The target is a phosphotyrosine protein phosphatase I domain-containing protein from Thermoplasmata.

Target sequence: MLDKKNKKVSVLFVDGANDLQSQIAEYFLREAYGDRYESYSAGPHKDFIDCDMISVMYQHGYDIRRAVSKDTGSKDLPEAFDYVVFLQRSTHEEIGDRVPPGSKVILKDFGSRSDFKATDDMELFQCYTDLIERIRSWVAETFADPSSLDDKASA

Starting minibinder: DSSERSRKFLKLLKKILRIIFLKVVKRFDDSDDDDDDDREYRVKRFRRHFEKLTKRLEKAMENPTEEQVRSFSKWFITQLILFLDFFFR

Predicted structure:
């Protein structure tokens, strides 16, 4: 434990495409607690970044303009993480058994973009705003104390 | 008439968007020296984003109210800034 007091806890946020929720969580963990955590994100089915997410984030002062969707085998990722956090239940069901044994798993399902109920663009942007705030609040609460993370990991 | 001013402003935005699209497409066709996978990703991302912007602009032009135009314009300007940053960086 001596050297681990000086090391940051590594966290990988995972959803299906790494184009929305996992990018948001990665950003807020880095912004709020980057002194304690190394924050990453990926997904098994990389896709194009959600442009509406970037725009709504930007309008609220959150700059993720450089975000790029990554698959789980990306060279830009460490080979191992202290925690792997699934932000979609379907993604956990798909690849959760492929998480290496050294990583602890957390599941917090934020659903998917198909769950948005909007009839116009203003309602749609509000759906993005609501999702962003839900993730920001959950990250702020969940990661405030690294010693409490094991209580949230799957048994 | 504020509705007519709104329509004129949206028509201007449409002209700007078309000019940007044509310049990006031409520059992409003239440049052929980058990594094919990275270039292909950037092209597809650009086309997807441009199509989304175009559809929203056309929808805003159908029934422009001052509130809808104001909200759309903030979002649209943000998207143009992100376009330029993405394309040139």

Every structure and every change in binding described here comes from computation, and none has been observed in an experiment.

## Mutant 1

We change the binder's Tyr41 to Lys and Arg56 to Tyr, and get a predicted loss against the starting design, our first reference. In helix 2, Tyr41 rests against the target's Phe48 and Val68, while Arg56 forms salt bridges with its Asp52 and Asp121. The mutant cannot be placed reliably, but losing either aromatic packing or charge pairing could plausibly hurt.

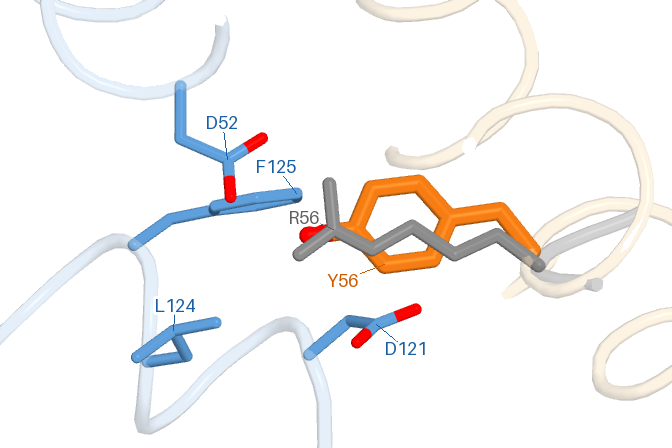
Arg56 to Tyr is laid onto the reference pose near target Asp52, Asp121 and Phe125, with the old side chain gray, the new one orange and target residues blue. Each close-up shows one of several predicted models, with close polar atoms joined by dashes; some don't hold up in repeat predictions, and the text doesn't count them.

## Mutant 2

Arg48 to Gln with Arg56 to Gln is disfavored by the calculation. Binder Arg48 pairs with the target's Asp47, so both substitutions remove a positive charge facing acidic residues. Glutamine can hydrogen bond but cannot form salt bridges. Again, the binding position is uncertain.

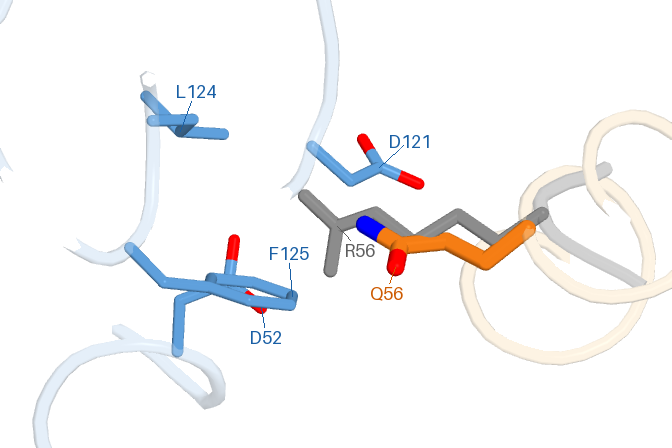
Arg56 to Gln is overlaid on the reference pose beside target Asp52 and Asp121.

## Mutant 3

Lys59 to Ala, Gln79 to His and Leu82 to His together give a predicted loss. Binder Lys59 only grazes the target. In helix 3, however, Gln79 hydrogen bonds to target Ser55 and the Cys51 backbone, and Leu82 lies against target Ile54 and Arg65. Rigid, polar rings may fit poorly here, though no dependable complex emerges to show it.

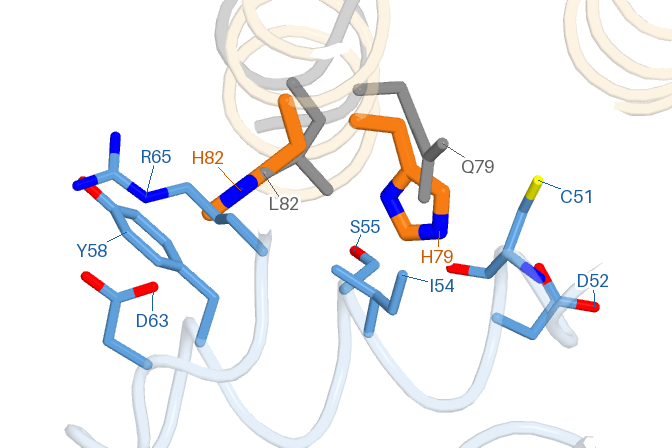
Gln79 to His and Leu82 to His are superimposed on the reference pose near target Cys51, Ile54, Ser55 and Arg65.

## Mutant 4

Next come Lys44 to Tyr and Lys52 to Phe, which the calculation disfavors. Binder Lys44 leans on target Phe48, and binder Lys52 pairs with target Asp52. Aromatic rings replace flexible, charged chains, but the mutant's placement is too uncertain to tell which matters.

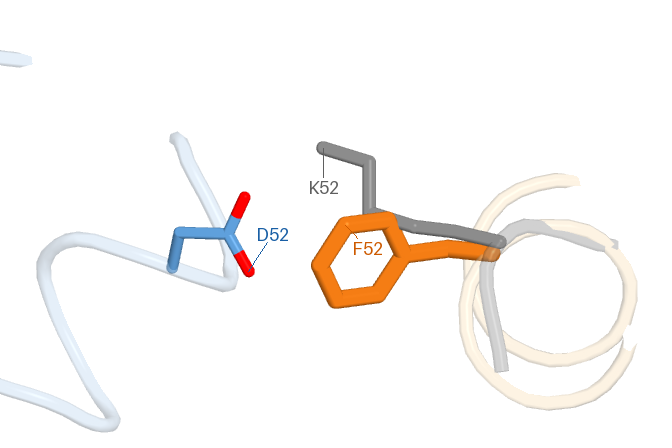
Lys52 to Phe is laid onto the reference pose beside target Asp52.

## Mutant 5

A predicted loss follows Tyr41 to Glu, Lys44 to Leu and Leu82 to Phe. The first two alter side chains covering target Phe48, and the third adds bulk beside target Ile54. Without a trustworthy pose, we can only suspect that the glutamate or the crowding is unwelcome.

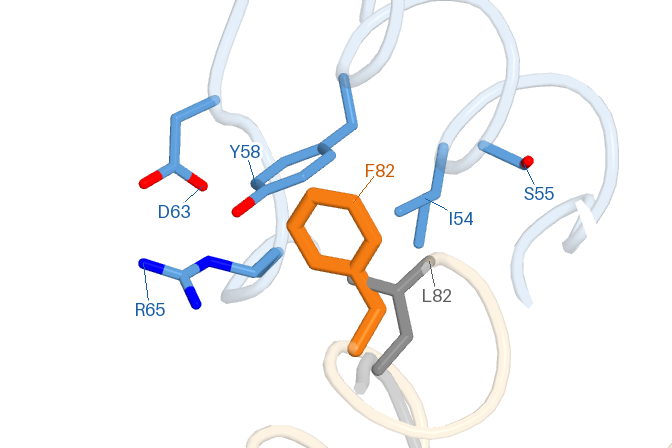
Leu82 to Phe is overlaid on the reference pose near target Ile54, Tyr58 and Arg65.

## Mutant 6

Arg45 to Gln with Trp75 to Phe gives a predicted gain. Binder Arg45 makes only glancing contacts, including one with target Arg65, whereas Gln45 settles against target Phe48 and Cys51. Phe75 gives up tryptophan's hydrogen bond to target Ser55 but still meets target Phe125. Smaller side chains may seat better, though we cannot divide the credit. This becomes the reference.

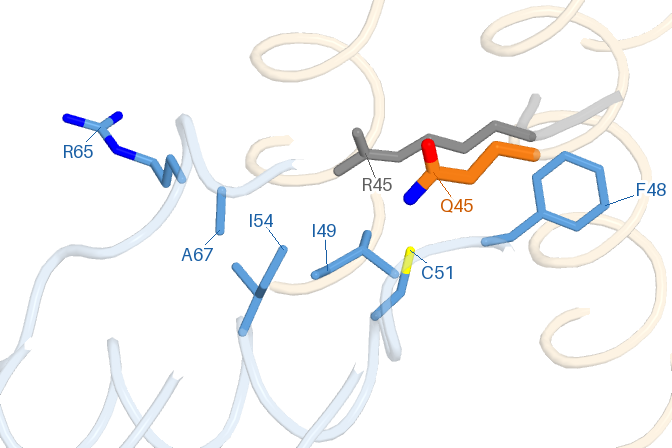
Arg45 to Gln is shown with target Phe48, Ile49, Cys51 and Arg65.

## Mutant 7

For Arg56 to Glu with Phe75 to Val, the predicted loss is large. Glutamate puts a negative charge where arginine pairs with target Asp52 and Asp121, and valine removes the ring touching target Phe125. Repulsion and lost packing are reasonable inferences, although the complex cannot be modelled with confidence.

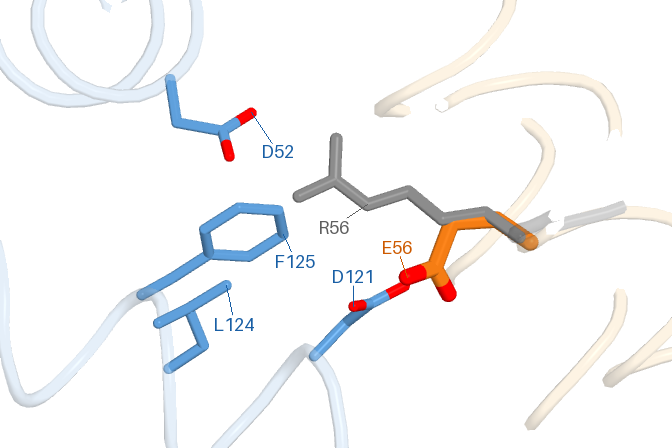
Arg56 to Glu is superimposed on the reference pose beside target Asp52 and Asp121.

## Mutant 8

The calculation disfavors Tyr41 to Val, Phe75 to Tyr and Asp85 to Pro. Valine removes the ring against target Phe48, and tyrosine adds a hydroxyl near target Phe125. Proline removes a salt bridge to target Arg65 and may distort helix 3. The pose is unreliable, so the cause stays open.

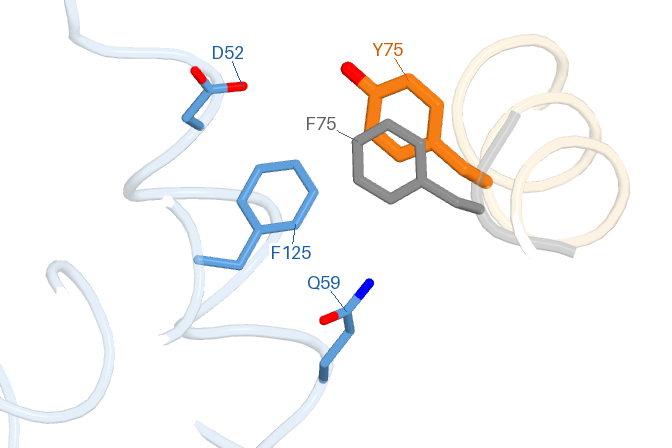
Phe75 to Tyr is laid onto the reference pose near target Asp52, Gln59 and Phe125.

## Mutant 9

Tyr41 to Phe with Arg48 to His is favored by the calculation. Without the hydroxyl, the ring at 41 loses its hydrogen bond to the target's Ile49 backbone and lies along target Lys46, Asp47 and Phe48. Binder His48 keeps contact with target Phe48 but loses the Asp47 salt bridge. Binder Gln45 and His49 now hydrogen bond to that Ile49 backbone, suggesting a better fit along the loop. We carry both substitutions forward.

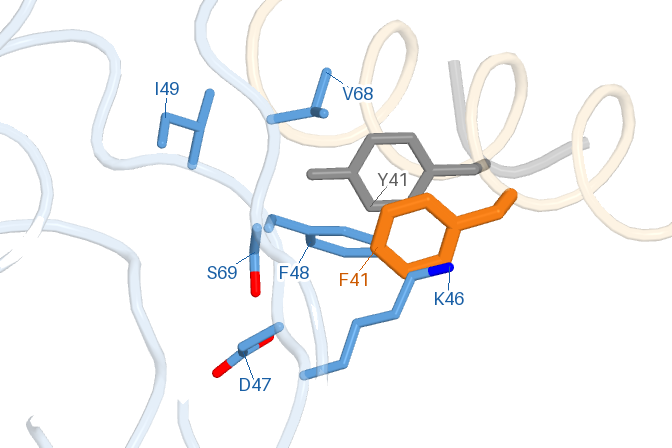
Tyr41 to Phe appears beside target Lys46, Asp47, Phe48 and Ile49.

## Mutant 10

Gln45 to Leu and Thr78 to Gln bring a large predicted loss. Leu45 still touches target Phe48, but its side chain cannot hydrogen bond to the target's Ile49 backbone, and binder His49 loses its bond there too. Gln78 reaches target Gln59 and bonds to the Ser55 backbone, apparently without compensating.

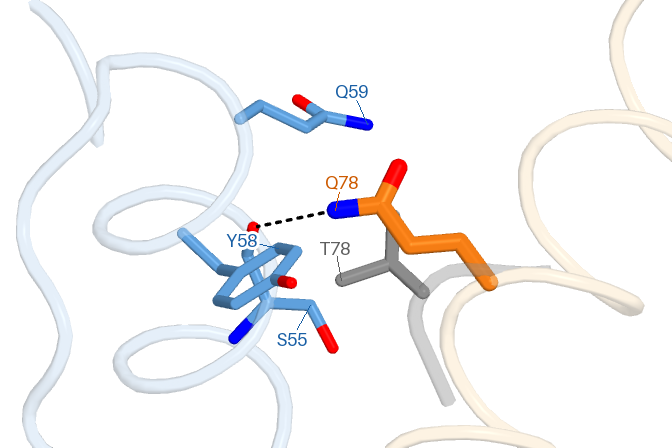
Thr78 to Gln is shown among target Ser55, Tyr58 and Gln59.

## Mutant 11

With Ile19 to Lys and Leu82 to Val, predicted binding is essentially unchanged. Position 19, in helix 1, has no lasting target contact either way. Val82 loses target Cys51 but keeps Ile54 and Arg65, so a smaller aliphatic side chain seems tolerable. The reference stays.

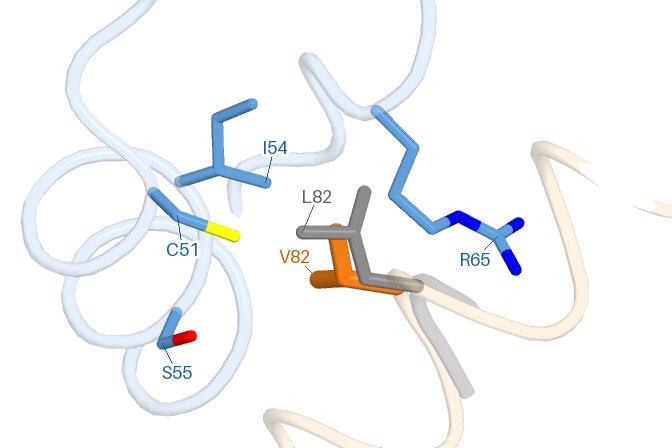
Leu82 to Val is shown with target Cys51, Ile54 and Arg65.

## Mutant 12

Phe41 to Leu plus Phe75 to Tyr is disfavored. Leu41 loses steady contact with the target loop that the ring covers. Tyr75 keeps target Phe125 and adds a hydrogen bond to target Asp52, but no longer rests on Ser55. The new bond may be worth less than the lost packing.

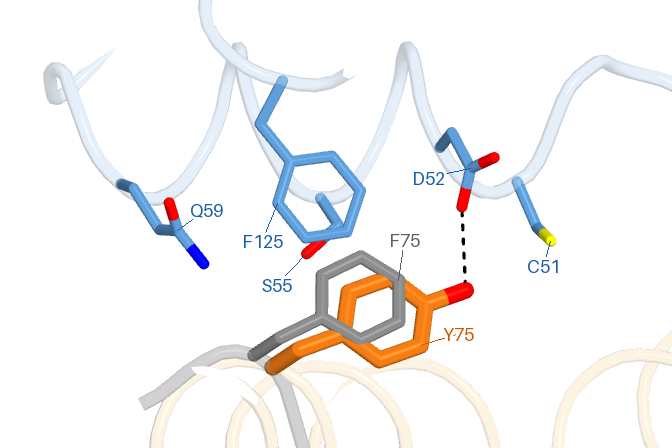
Phe75 to Tyr appears among target Asp52, Ser55 and Phe125.

## Mutant 13

We try His48 to Arg with Asp85 to Leu, and the result is a predicted loss. The restored arginine touches target Phe48 without recovering its salt bridge, and position 85 only skims target Arg65 either way. These contacts explain little, though binder Phe41, Phe75 and Ile81 all lose some packing.

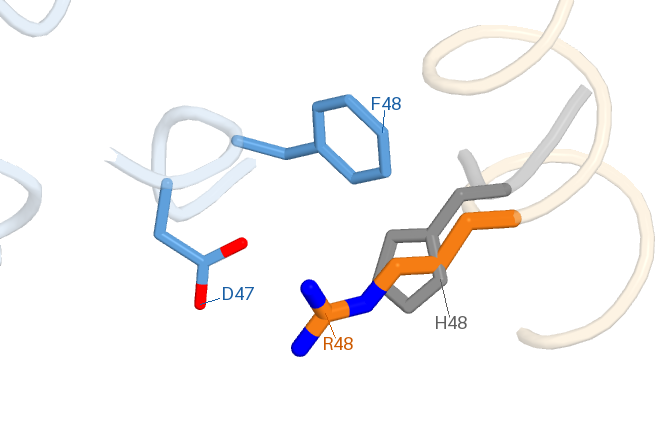
His48 to Arg is shown beside target Asp47 and Phe48.

## Mutant 14

His49 to Ile, Lys74 to Arg and Thr78 to Ser are disfavored as a set. The binder's new isoleucine keeps target Cys51 but loses the hydrogen bond to the target's Ile49 backbone. Arg74 gains target Phe125, and both it and Ser78 bond to target Gln59, but serine loses target Tyr58. Added hydrogen bonds again fail to ensure a predicted gain.

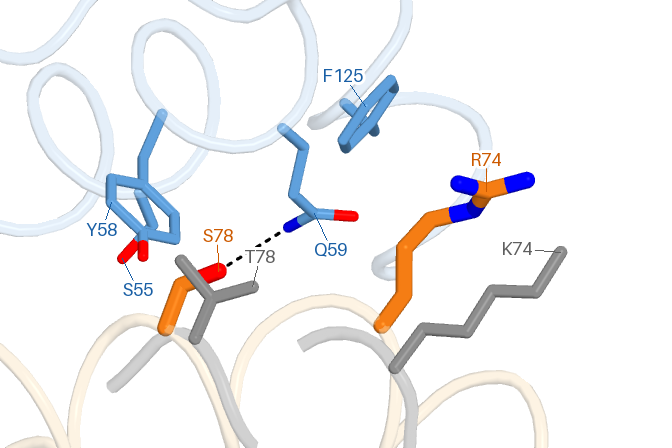
Thr78 to Ser and Lys74 to Arg are shown with target Ser55, Tyr58, Gln59 and Phe125.

## Mutant 15

Lys44 to Tyr, Gln45 to Met and Thr78 to Val produce a large predicted loss. Tyr44 and Met45 still touch target Phe48, but the hydrogen bonds from binder positions 45 and 49 to the target backbone disappear. Val78 loses target Ser55 and Tyr58. As in mutant 10, positions 45 and 78 change together, so either could be responsible.

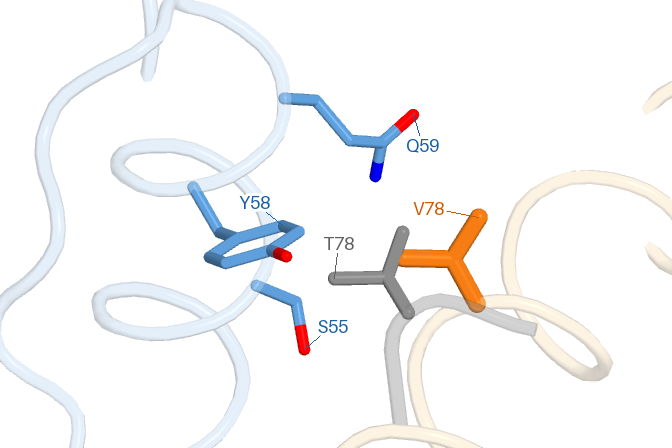
Thr78 to Val appears near target Ser55, Tyr58 and Gln59.

## Mutant 16

Ser71 to Tyr, Lys74 to Leu and Ile81 to Leu yield a predicted gain. Where serine touches target Met122, Tyr71 also covers target Asp121 and Phe125. Leu74 rests against target Gln59 and Phe125, and Leu81 shifts from target Arg65 to Tyr58. Broader nonpolar contact along helix 3 plausibly outweighs the loss of binder Lys52's salt bridge. All three enter the reference.

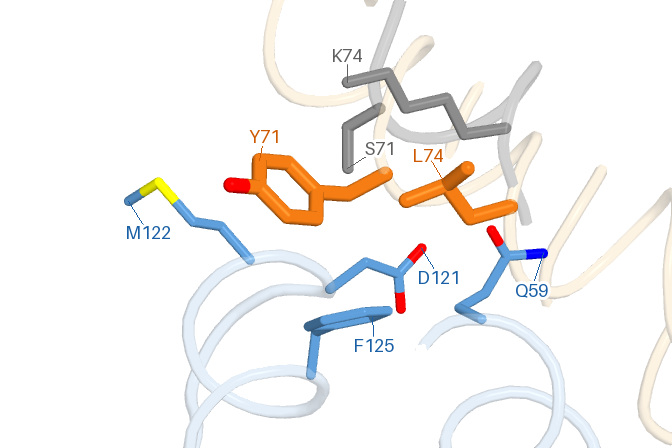
Ser71 to Tyr and Lys74 to Leu are shown with target Gln59, Asp121, Met122 and Phe125.

## Mutant 17

Arg39 to Leu with His49 to Asp makes little predicted difference. Binder position 39 has no steady partner before or after. Asp49 keeps target Cys51 but loses the backbone hydrogen bond, while binder Lys52 regains its salt bridge to target Asp52. These changes may offset each other, and we keep the reference.

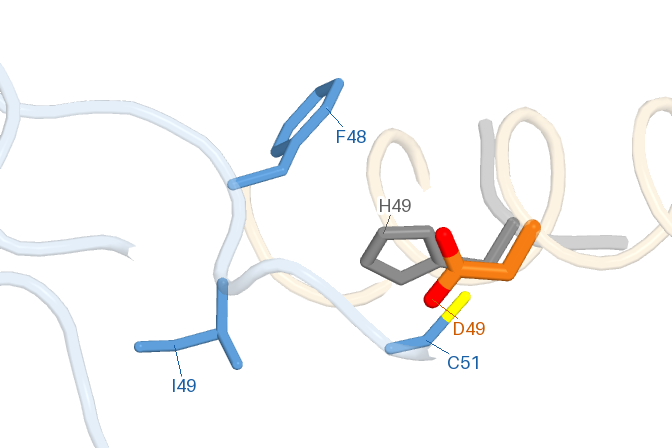
His49 to Asp is shown near target Phe48, Ile49 and Cys51.

## Mutant 18

Phe72 to Tyr with Leu81 to Ile is strongly disfavored by the calculation. Tyr72 turns a faint contact with target Asp121 into a hydrogen bond, but Ile81 only brushes target Tyr58. Binder Tyr71 also loses target Asp121, and Leu74 loses target Gln59. Disturbed packing along helix 3 may be the cost, though neither substitution is tested alone.

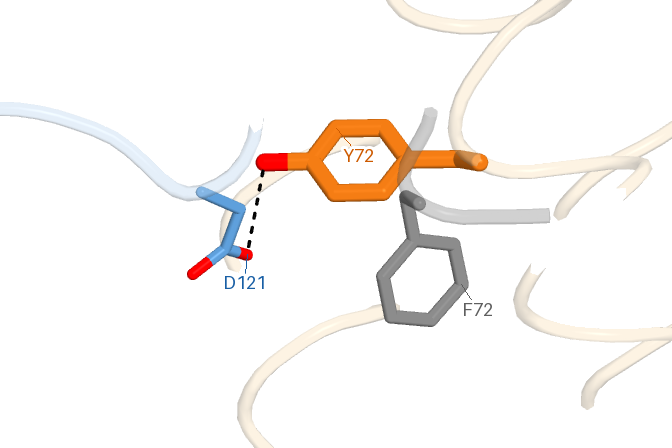
Phe72 to Tyr appears beside target Asp121.

## What the predictions favor

The best design is mutant 16, a large predicted gain over the start, with a confidently modelled interface. It carries Tyr41 to Phe, Arg45 to Gln, Arg48 to His, Ser71 to Tyr, Lys74 to Leu, Trp75 to Phe and Ile81 to Leu.

Final sequence: DSSERSRKFLKLLKKILRIIFLKVVKRFDDSDDDDDDDREFRVKQFRHHFEKLTKRLEKAMENPTEEQVRYFSLFFITQLLLFLDFFFR

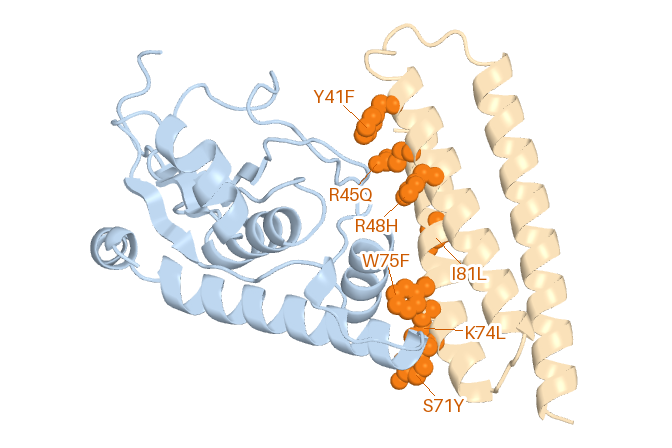
The final complex shows the target in pale blue, the binder in pale orange and the side chains that differ from the start as orange spheres.

Because substitutions always come in groups, each preference is an inference. On binder helix 2, the predictions favor an aromatic ring at 41, with Lys44 and His48, against the target's Phe48 loop. They favor Gln45 hydrogen bonding to the target's Ile49 backbone, while His49's bond there appears more dispensable. Arg56 supplies positive charge to target Asp52 and Asp121.

On helix 3, they favor Tyr71, Leu74 and Phe75 around target Phe125, and Thr78 and Gln79 as polar partners for target Ser55 and its neighbors. Leu81 suits target Tyr58, and leucine or valine at 82 suits target Ile54.

The calculation argues against removing the ring at 41 or the charge at 56, making 45 nonpolar, replacing Thr78, or putting a ring at 82. It also disfavors designs with tyrosine at 72 or 75, where an extra hydrogen bond can come with lost packing.